Target, an HD/PDEase domain-containing protein from Bacteria: MTNATFTSMDVSTKEEWLNIGAETAKNQPRVAEGILNMLRGMDAIVDGFVTDQLTHALQTATLAERAGADDEVVVAALCHDIGKAISVPNHPAIAAAILKPYVRPEVHFMIEAHQDFQGKHYYGHFGMNPDARKKHEGHPAYDLAAKFADEWDQKAFDPNYDTLPLEHFEDRVRAVFAKAKFVAAD
Starting binder, a 64-residue minibinder: SPEEDAEALLDFSLWNLQGYTYSKRAVIKALEDFVDWVKNELEDEDYAEAIVEVFEDYLEELRR

Predicted starting complex, target first:
Amino acid sequence: MTNATFTSMDVSTKEEWLNIGAETAKNQPRVAEGILNMLRGMDAIVDGFVTDQLTHALQTATLAERAGADDEVVVAALCHDIGKAISVPNHPAIAAAILKPYVRPEVHFMIEAHQDFQGKHYYGHFGMNPDARKKHEGHPAYDLAAKFADEWDQKAFDPNYDTLPLEHFEDRVRAVFAKAKFVAAD
Amino acid sequence: SPEEDAEALLDFSLWNLQGYTYSKRAVIKALEDFVDWVKNELEDEDYAEAIVEVFEDYLEELRR
Repeated sequence: MTNATFTSMDVSTKEEWLNIGAETAKNQPRVAEGILNMLRGMDAIVDGFVTDQLTHALQTATLAERAGADDEVVVAALCHDIGKAISVPNHPAIAAAILKPYVRPEVHFMIEAHQDFQGKHYYGHFGMNPDARKKHEGHPAYDLAAKFADEWDQKAFDPNYDTLPLEHFEDRVRAVFAKAKFVAAD
Repeated sequence: SPEEDAEALLDFSLWNLQGYTYSKRAVIKALEDFVDWVKNELEDEDYAEAIVEVFEDYLEELRR
């Protein structure tokens, strides 16, 4: 099929949209490459921490992998702060939105809520509630989110840790982002 | 290839139907209506056959 010729959507045809749909979906492999490029650019973000954001992302993913986490968790850990390159105030929501089509709901929650969970370790310094995570008690992924925040994320600021390079994770990033999952509502 | 295009088109269709606003029944109906249009209106027979096969396989799975 050939490319569309319309200059506004209201004069388009069904056949034009069949081709647009197919071509749009065939571009899916470029998503992983876009994610990897954004991750590479995070080495410019430090924000007063001892390590840059790429190192932090790699260390979080390395800690998760060495703890035996599956590929969805490891890739989510790698990507969890990617939203800081786009919009810092809502970076957990941005990372969660990026991951949502590609990971199971528990992993999506792990990332979406991660700031509430990590707050145990520093919210008290700002007069905020360090127990913000408790509003999520009963959630099926509560323990996973707690493990992510407590055992991996908050510990991922060690410049001397044997952190694995981005090249180590690249094929798993490609695998996770290769095909969106679909779940119909009831 | 027609098969690759049909698989891509299924993915695109599901992306546009996915979300919390569409029921399973609504997704099934939308895909069924599209398959009916392909069978009756799409002139490229190889592409039509590929689309019908890919979409009907998915519909069979979804109806379970």

Every structure and every binding outcome below comes from a structure prediction model; none has been measured in a laboratory.

## Mutant 1: Y47L

Choose one label for Y47L, a mutation in the binder's third helix: beneficial, detrimental or neutral?

Beneficial, by prediction. The starting binder is the reference here, and the model cannot place it on the target with any confidence, so there are no trustworthy old contacts for Y47. In the mutant, L47 rests against the target's M1. A plausible reason is that leucine, being wholly nonpolar, suits the greasy side chain of methionine better than tyrosine with its polar hydroxyl. Y47L is carried forward, and the mutant becomes the reference.

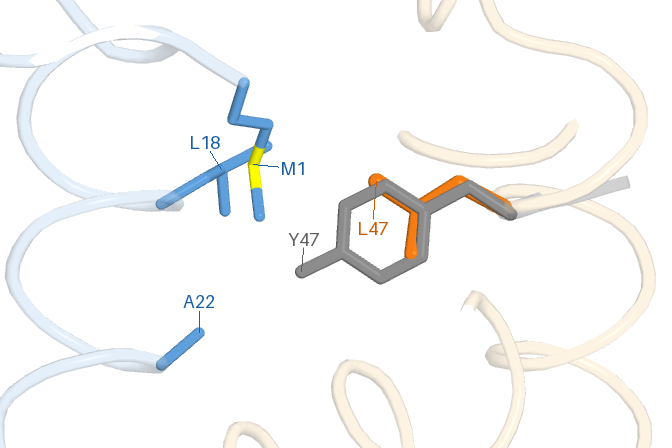
Close-up of Y47L, with the old side chain in gray, the new one in orange and the target's M1, L18 and A22 in blue. Dashes in these pictures mark polar contacts in a single prediction; a bond that most other predictions lack is treated as absent in the text.

## Mutant 2: L9Y, Q18T and T21G

What would you expect L9Y in helix 1, together with Q18T and T21G in the loop that follows, to do to the strength of binding, if anything?

Probably strengthen it, the model says. In the reference, L9 touches the target's L18, G21 and A22; Y9 keeps the first two. Q18 only grazes the target's F182, while T18 sits firmly against F182 and V183. T21 has no lasting contact, and G21 gains just a light one with the target's A185.

There are losses too, including a backbone-to-backbone H-bond between the binder's G19 and A185. The better fit of T18 may be what pays for them, since a compact side chain can sit close to this stretch of the target. Still, the three mutations arrive together, and none can claim the credit alone. All three are carried forward.

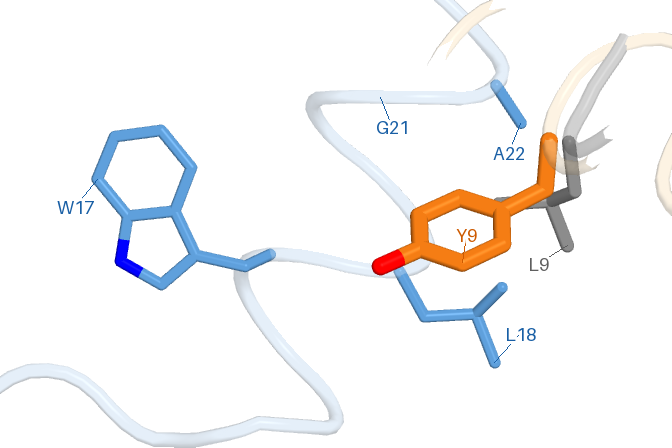
Close-up of L9Y, shown with the target's W17, L18, G21 and A22.

## Mutant 3: E3K

Does E3K, near the start of the binder's first helix, leave binding unchanged?

No, predicted binding goes up. Yet neither E3 nor K3 has a steady contact with the target. The mutation swaps a negative charge for a positive one, but nothing at the interface shows how that helps, so the contacts leave this gain unexplained. E3K joins the reference all the same.

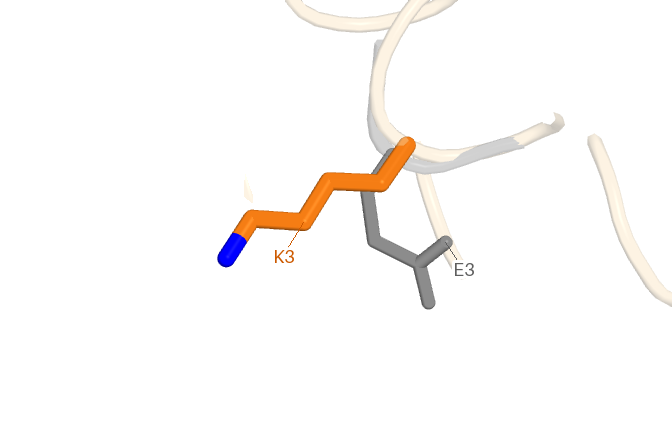
Close-up of E3K, where no target residue lies close enough to be drawn.

## Mutant 4: F12Y, L14F and K24E

Is the mutant carrying F12Y and L14F in helix 1 and K24E in helix 2 worse at binding than the reference?

Yes, much worse, according to the model, which no longer finds a placement it trusts. In the reference, F12 lies against the target's G21 and T24, L14 meets F182, and the backbone of K24 shares an H-bond with the backbone of A185. With the pose gone, none of these contacts can be counted on.

One possible cause is size: phenylalanine is bulkier than leucine and may crowd the spot by F182. The mutations are not tested separately, so the blame stays shared. The reference does not change.

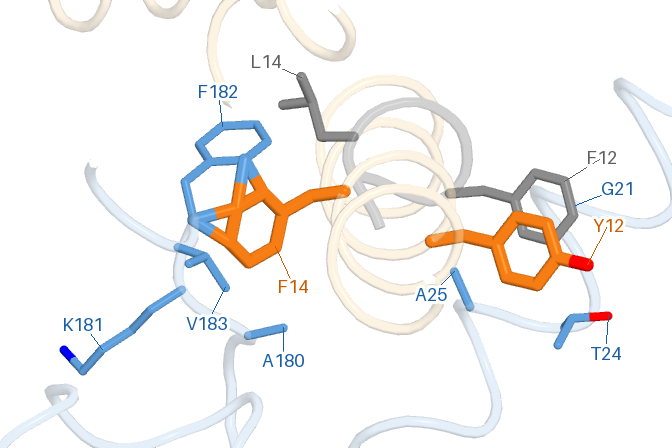
Close-up of F12Y and L14F, shown with the target's G21, T24, A25, A180, K181, F182 and V183.

## Mutant 5: L14W, T18Y and L47W

How would you characterise the binding outcome of L14W in helix 1, T18Y in the loop and L47W in helix 3?

Severely impaired binding, as predicted, and again no dependable pose. The reference has L14 against the target's F182, T18 against F182 and V183, and L47 against M1. Each mutation puts a large aromatic ring where a smaller side chain already makes contact. The likeliest reading is that there isn't room for all that bulk, though the trio doesn't reveal which ring does the harm. The reference stands.

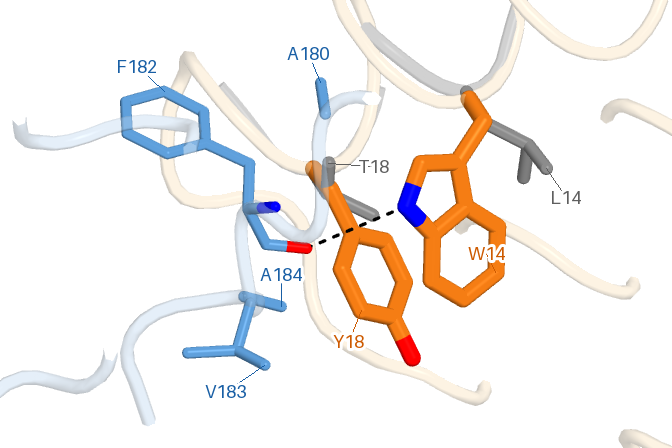
Close-up of L14W and T18Y, shown with the target's A180, F182, V183 and A184.

## Mutant 6: S13T, L17F, E43K and Y58F

Choose one label for the set S13T and L17F in helix 1, E43K in a loop and Y58F in helix 3: beneficial, detrimental or neutral?

Beneficial, in the model's view. Y58 makes only a light contact with the target's F182, whereas F58 settles properly against it. F17 gains a faint touch on F182 and V183 where L17 has none. Positions 13 and 43 have no steady contact before or after.

The surroundings shift as well. The side chain of T18 now H-bonds to the backbone of V183, and V27 reaches F182, while D11, W15 and T18 let go of F182. Removing the hydroxyl from Y58 may help, because a plain aromatic ring suits another aromatic ring. That remains a guess, as four mutations move at once. All four are carried forward.

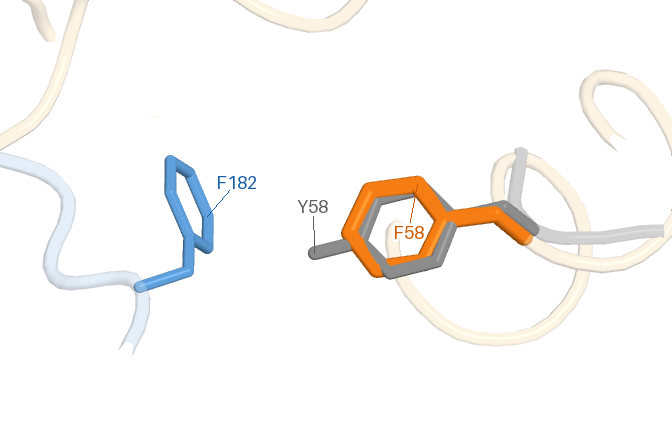
Close-up of Y58F, shown with the target's F182.

## Mutant 7: D5F, G19M, Y22V and K24V

What would you expect D5F in helix 1, G19M and Y22V in the loop and K24V in helix 2 to do to the strength of binding, if anything?

Probably weaken it a great deal, the model suggests. In the reference, D5 touches the target's M1 and forms a salt bridge with K26, despite sitting near the like-charged E23. F5 spreads over M1, L18, N19 and A22, but it has no charge to offer K26. Elsewhere, M19 loses G19's slight touch on V183, V22 keeps the backbone H-bond with A185, and V24 lies against A184.

So there is more greasy contact at position 5 and a weaker predicted binder. The lost salt bridge is a reasonable suspect, but not a proven one in a group of four. The reference is kept.

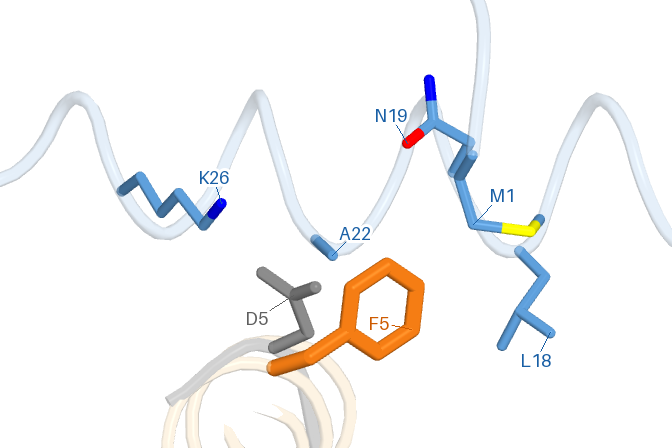
Close-up of D5F, shown with the target's M1, L18, N19, A22 and K26.

## Mutant 8: T18F

Does T18F, a single mutation in the loop after helix 1, leave binding unchanged?

No, predicted binding goes down, and by a lot. In the reference, T18 rests on the target's V183 and its side chain H-bonds to that residue's backbone. F18 turns up instead against K100, P101 and K181, and the binder's F58 loses its contact with F182. Phenylalanine has no polar group with which to replace the H-bond, which probably accounts for part of the drop. T18 stays in the reference.

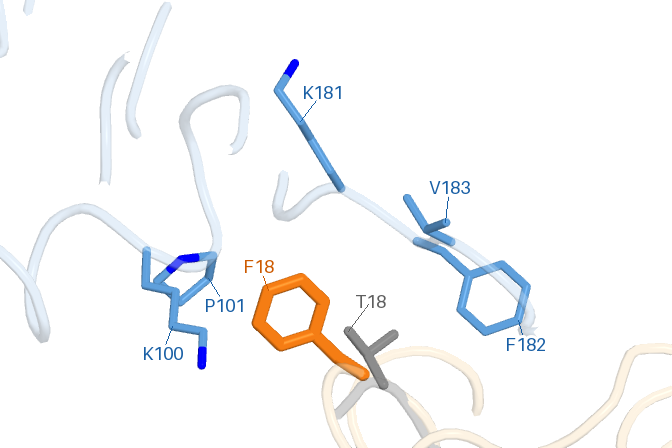
Close-up of T18F, shown with the target's K100, P101, K181, F182 and V183.

## Mutant 9: D5P, A8Y and T18V

Is the mutant with D5P and A8Y in helix 1 and T18V in the loop worse at binding than the reference?

Yes, far worse by prediction, with no reliable pose left. The reference uses D5 for its salt bridge with the target's K26, A8 for a snug contact with A22 and K26, and T18 for its H-bond to V183. Proline and valine cannot supply those polar interactions, and tyrosine is much larger than alanine. Any of these changes could plausibly hurt, and the mutant can't tell them apart. Nothing is carried forward.

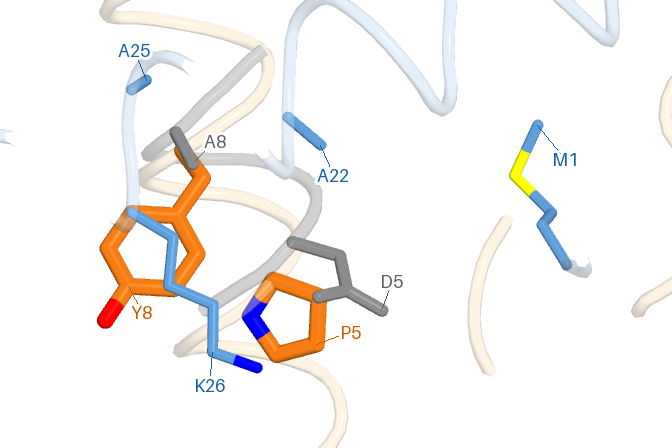
Close-up of D5P and A8Y, shown with the target's M1, A22, A25 and K26.

## Mutant 10: L47E

How would you characterise the binding outcome of L47E, a single mutation in helix 3?

Impaired binding, on the model's reckoning, though not a collapse. Both L47 and E47 touch the target's M1. The difference is that E47 brings a negative charge close to the target's E15, which is also negative. That repulsion, together with the loss of a greasy side chain beside M1, likely explains the result. The reference keeps L47.

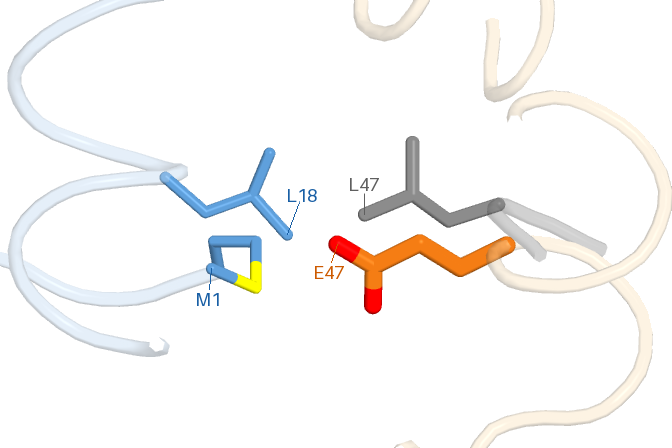
Close-up of L47E, shown with the target's M1 and L18.

## Mutant 11: A8S, F12L and L42S

Choose one label for A8S and F12L in helix 1 with L42S in a loop: beneficial, detrimental or neutral?

Detrimental, and strongly so in the prediction, which loses its confident pose. In the reference, A8 lies against the target's A22 and K26, F12 against G21 and T24, and L42 against E15 and L18. The mutations trim or add polarity to all three nonpolar contacts, so a weakened greasy surface is a fair inference. How much each one matters is unknown. The reference holds.

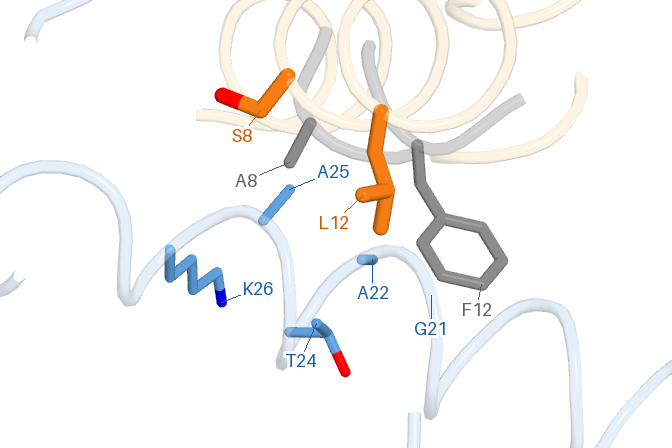
Close-up of A8S and F12L, shown with the target's G21, A22, T24, A25 and K26.

## Mutant 12: D5W

What would you expect D5W, made alone in helix 1, to do to the strength of binding, if anything?

Probably weaken it badly, says the model. W5 still touches the target's M1 and adds L18 and A22, but the salt bridge between D5 and K26 is gone. Nearby contacts reshuffle: Y9 gains A22 and W37 gains L18, while A8 loses A22, F34 loses K14 and W37 loses E15. Here position 5 changes by itself, so the drop belongs to this mutation. The missing negative charge opposite K26 is the likely reason. D5 remains in the reference.

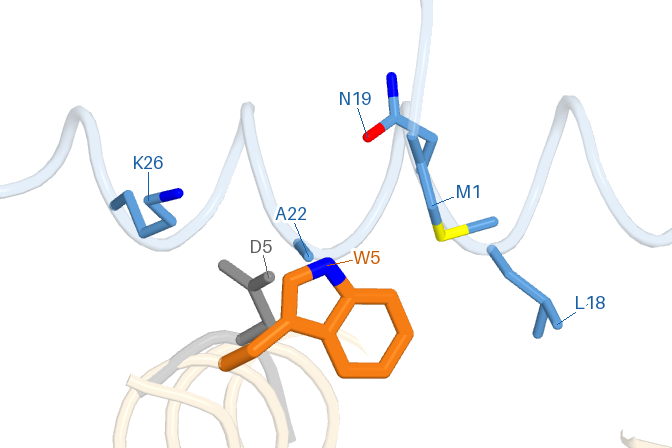
Close-up of D5W, shown with the target's M1, L18, N19, A22 and K26.

## Mutant 13: D5E, S23Y, K24S and F34W

Does the combination of D5E in helix 1, S23Y in the loop, and K24S and F34W in helix 2 leave binding unchanged?

No, predicted binding falls steeply, and the pose is lost. D5E keeps the negative charge, so charge alone doesn't rescue this mutant. In the reference, S23 and K24 lightly touch the target's A184 and A185, and F34 sits on K14 and L18. Extra bulk at 23 and 34 may be hard to fit, but the four mutations can't be untangled. The reference is unchanged.

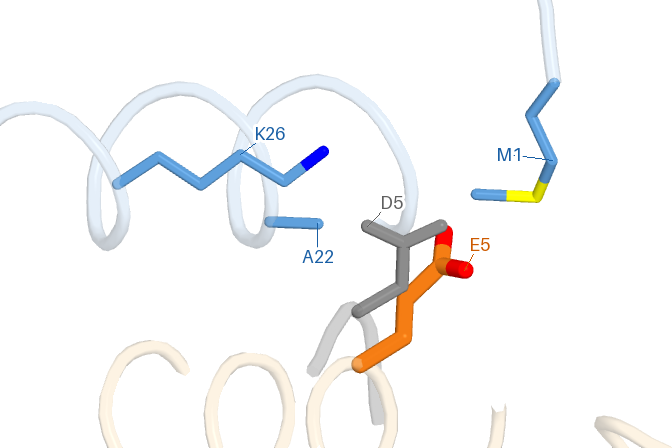
Close-up of D5E, shown with the target's M1, A22 and K26.

## Mutant 14: W15M

Is the W15M mutant, altered only in helix 1, worse at binding than the reference?

Yes, worse, the model predicts. W15 spans the target's T24, A25, Q28 and A180; M15 holds on to A25 alone. Methionine is greasy but lacks the broad aromatic surface of tryptophan, which probably explains the lost reach. W15 stays.

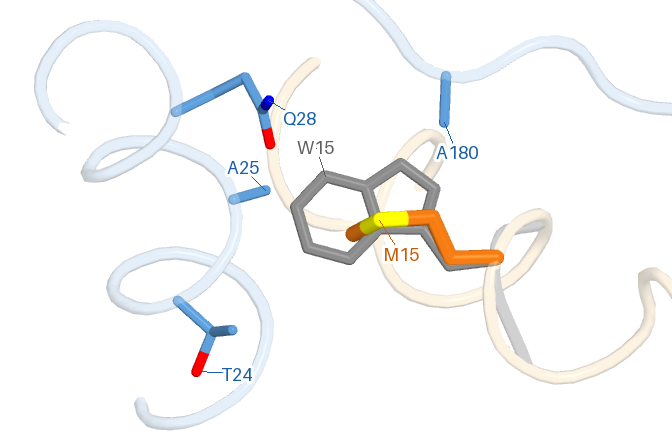
Close-up of W15M, shown with the target's T24, A25, Q28 and A180.

## Mutant 15: S23N

How would you characterise the binding outcome of S23N, a lone mutation in the loop before helix 2?

Impaired binding, again as a prediction. S23 brushes the target's A184 and A185, while N23 makes a firmer contact with A185. By contacts alone this looks no worse, so they don't explain the decline. The reference keeps S23.

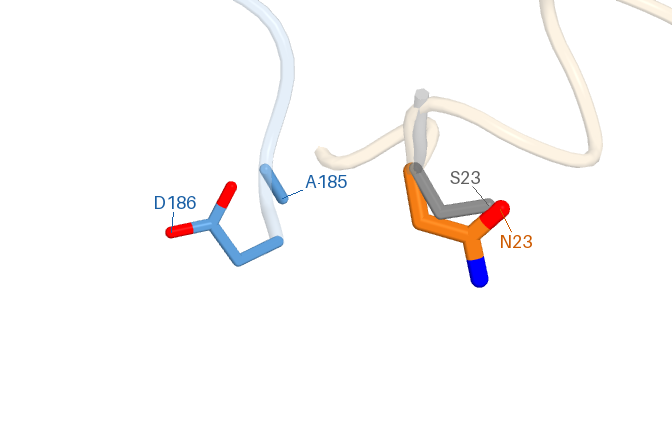
Close-up of S23N, shown with the target's A185 and D186.

## The best design

The overall best is the reference set by Mutant 6, which combines the mutations of Mutants 1, 2, 3 and 6. It is predicted to bind far better than the starting binder, and its pose is a confident one.

Final binder: SPKEDAEAYLDFTLWNFTGYGYSKRAVIKALEDFVDWVKNELKDEDLAEAIVEVFEDFLEELRR

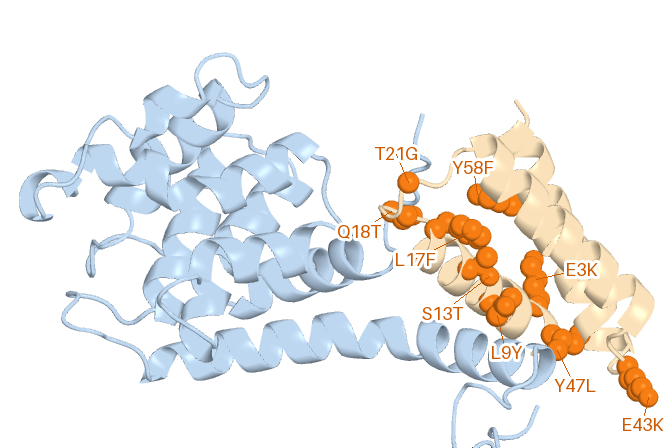
The whole final complex, with the target in pale blue, the binder in pale orange and the side chains that differ from the start as orange spheres.

## What this target wants from a binder

The predictions favor a mostly greasy binder face with a few well-placed polar contacts. The clearest lessons come from mutations made alone. Position 5 wants aspartate, facing the target's K26; a large aromatic there costs a lot, even when it touches more of the target. Position 18 wants threonine, small and able to H-bond to the backbone of V183, and phenylalanine is a poor substitute. Position 15 wants the breadth of tryptophan. Position 47 wants leucine beside M1, and a negative charge near E15 is best avoided. Position 23 favors serine over asparagine, for reasons the contacts don't show.

Other lessons are softer, because the mutations came in groups. F12, L14, F34 and L42 supply nonpolar contacts, and A8 offers a small one; every group that altered any of them fared far worse. F58 and V27 meet F182, where a nonpolar side chain seems to suit. D11 also pairs with the target's K179 in a salt bridge, though no mutant tests it.

The broad advice is to match charge with opposite charge, keep the greasy contacts greasy, and avoid adding bulk where a small side chain already fits. More contact does not by itself mean stronger predicted binding.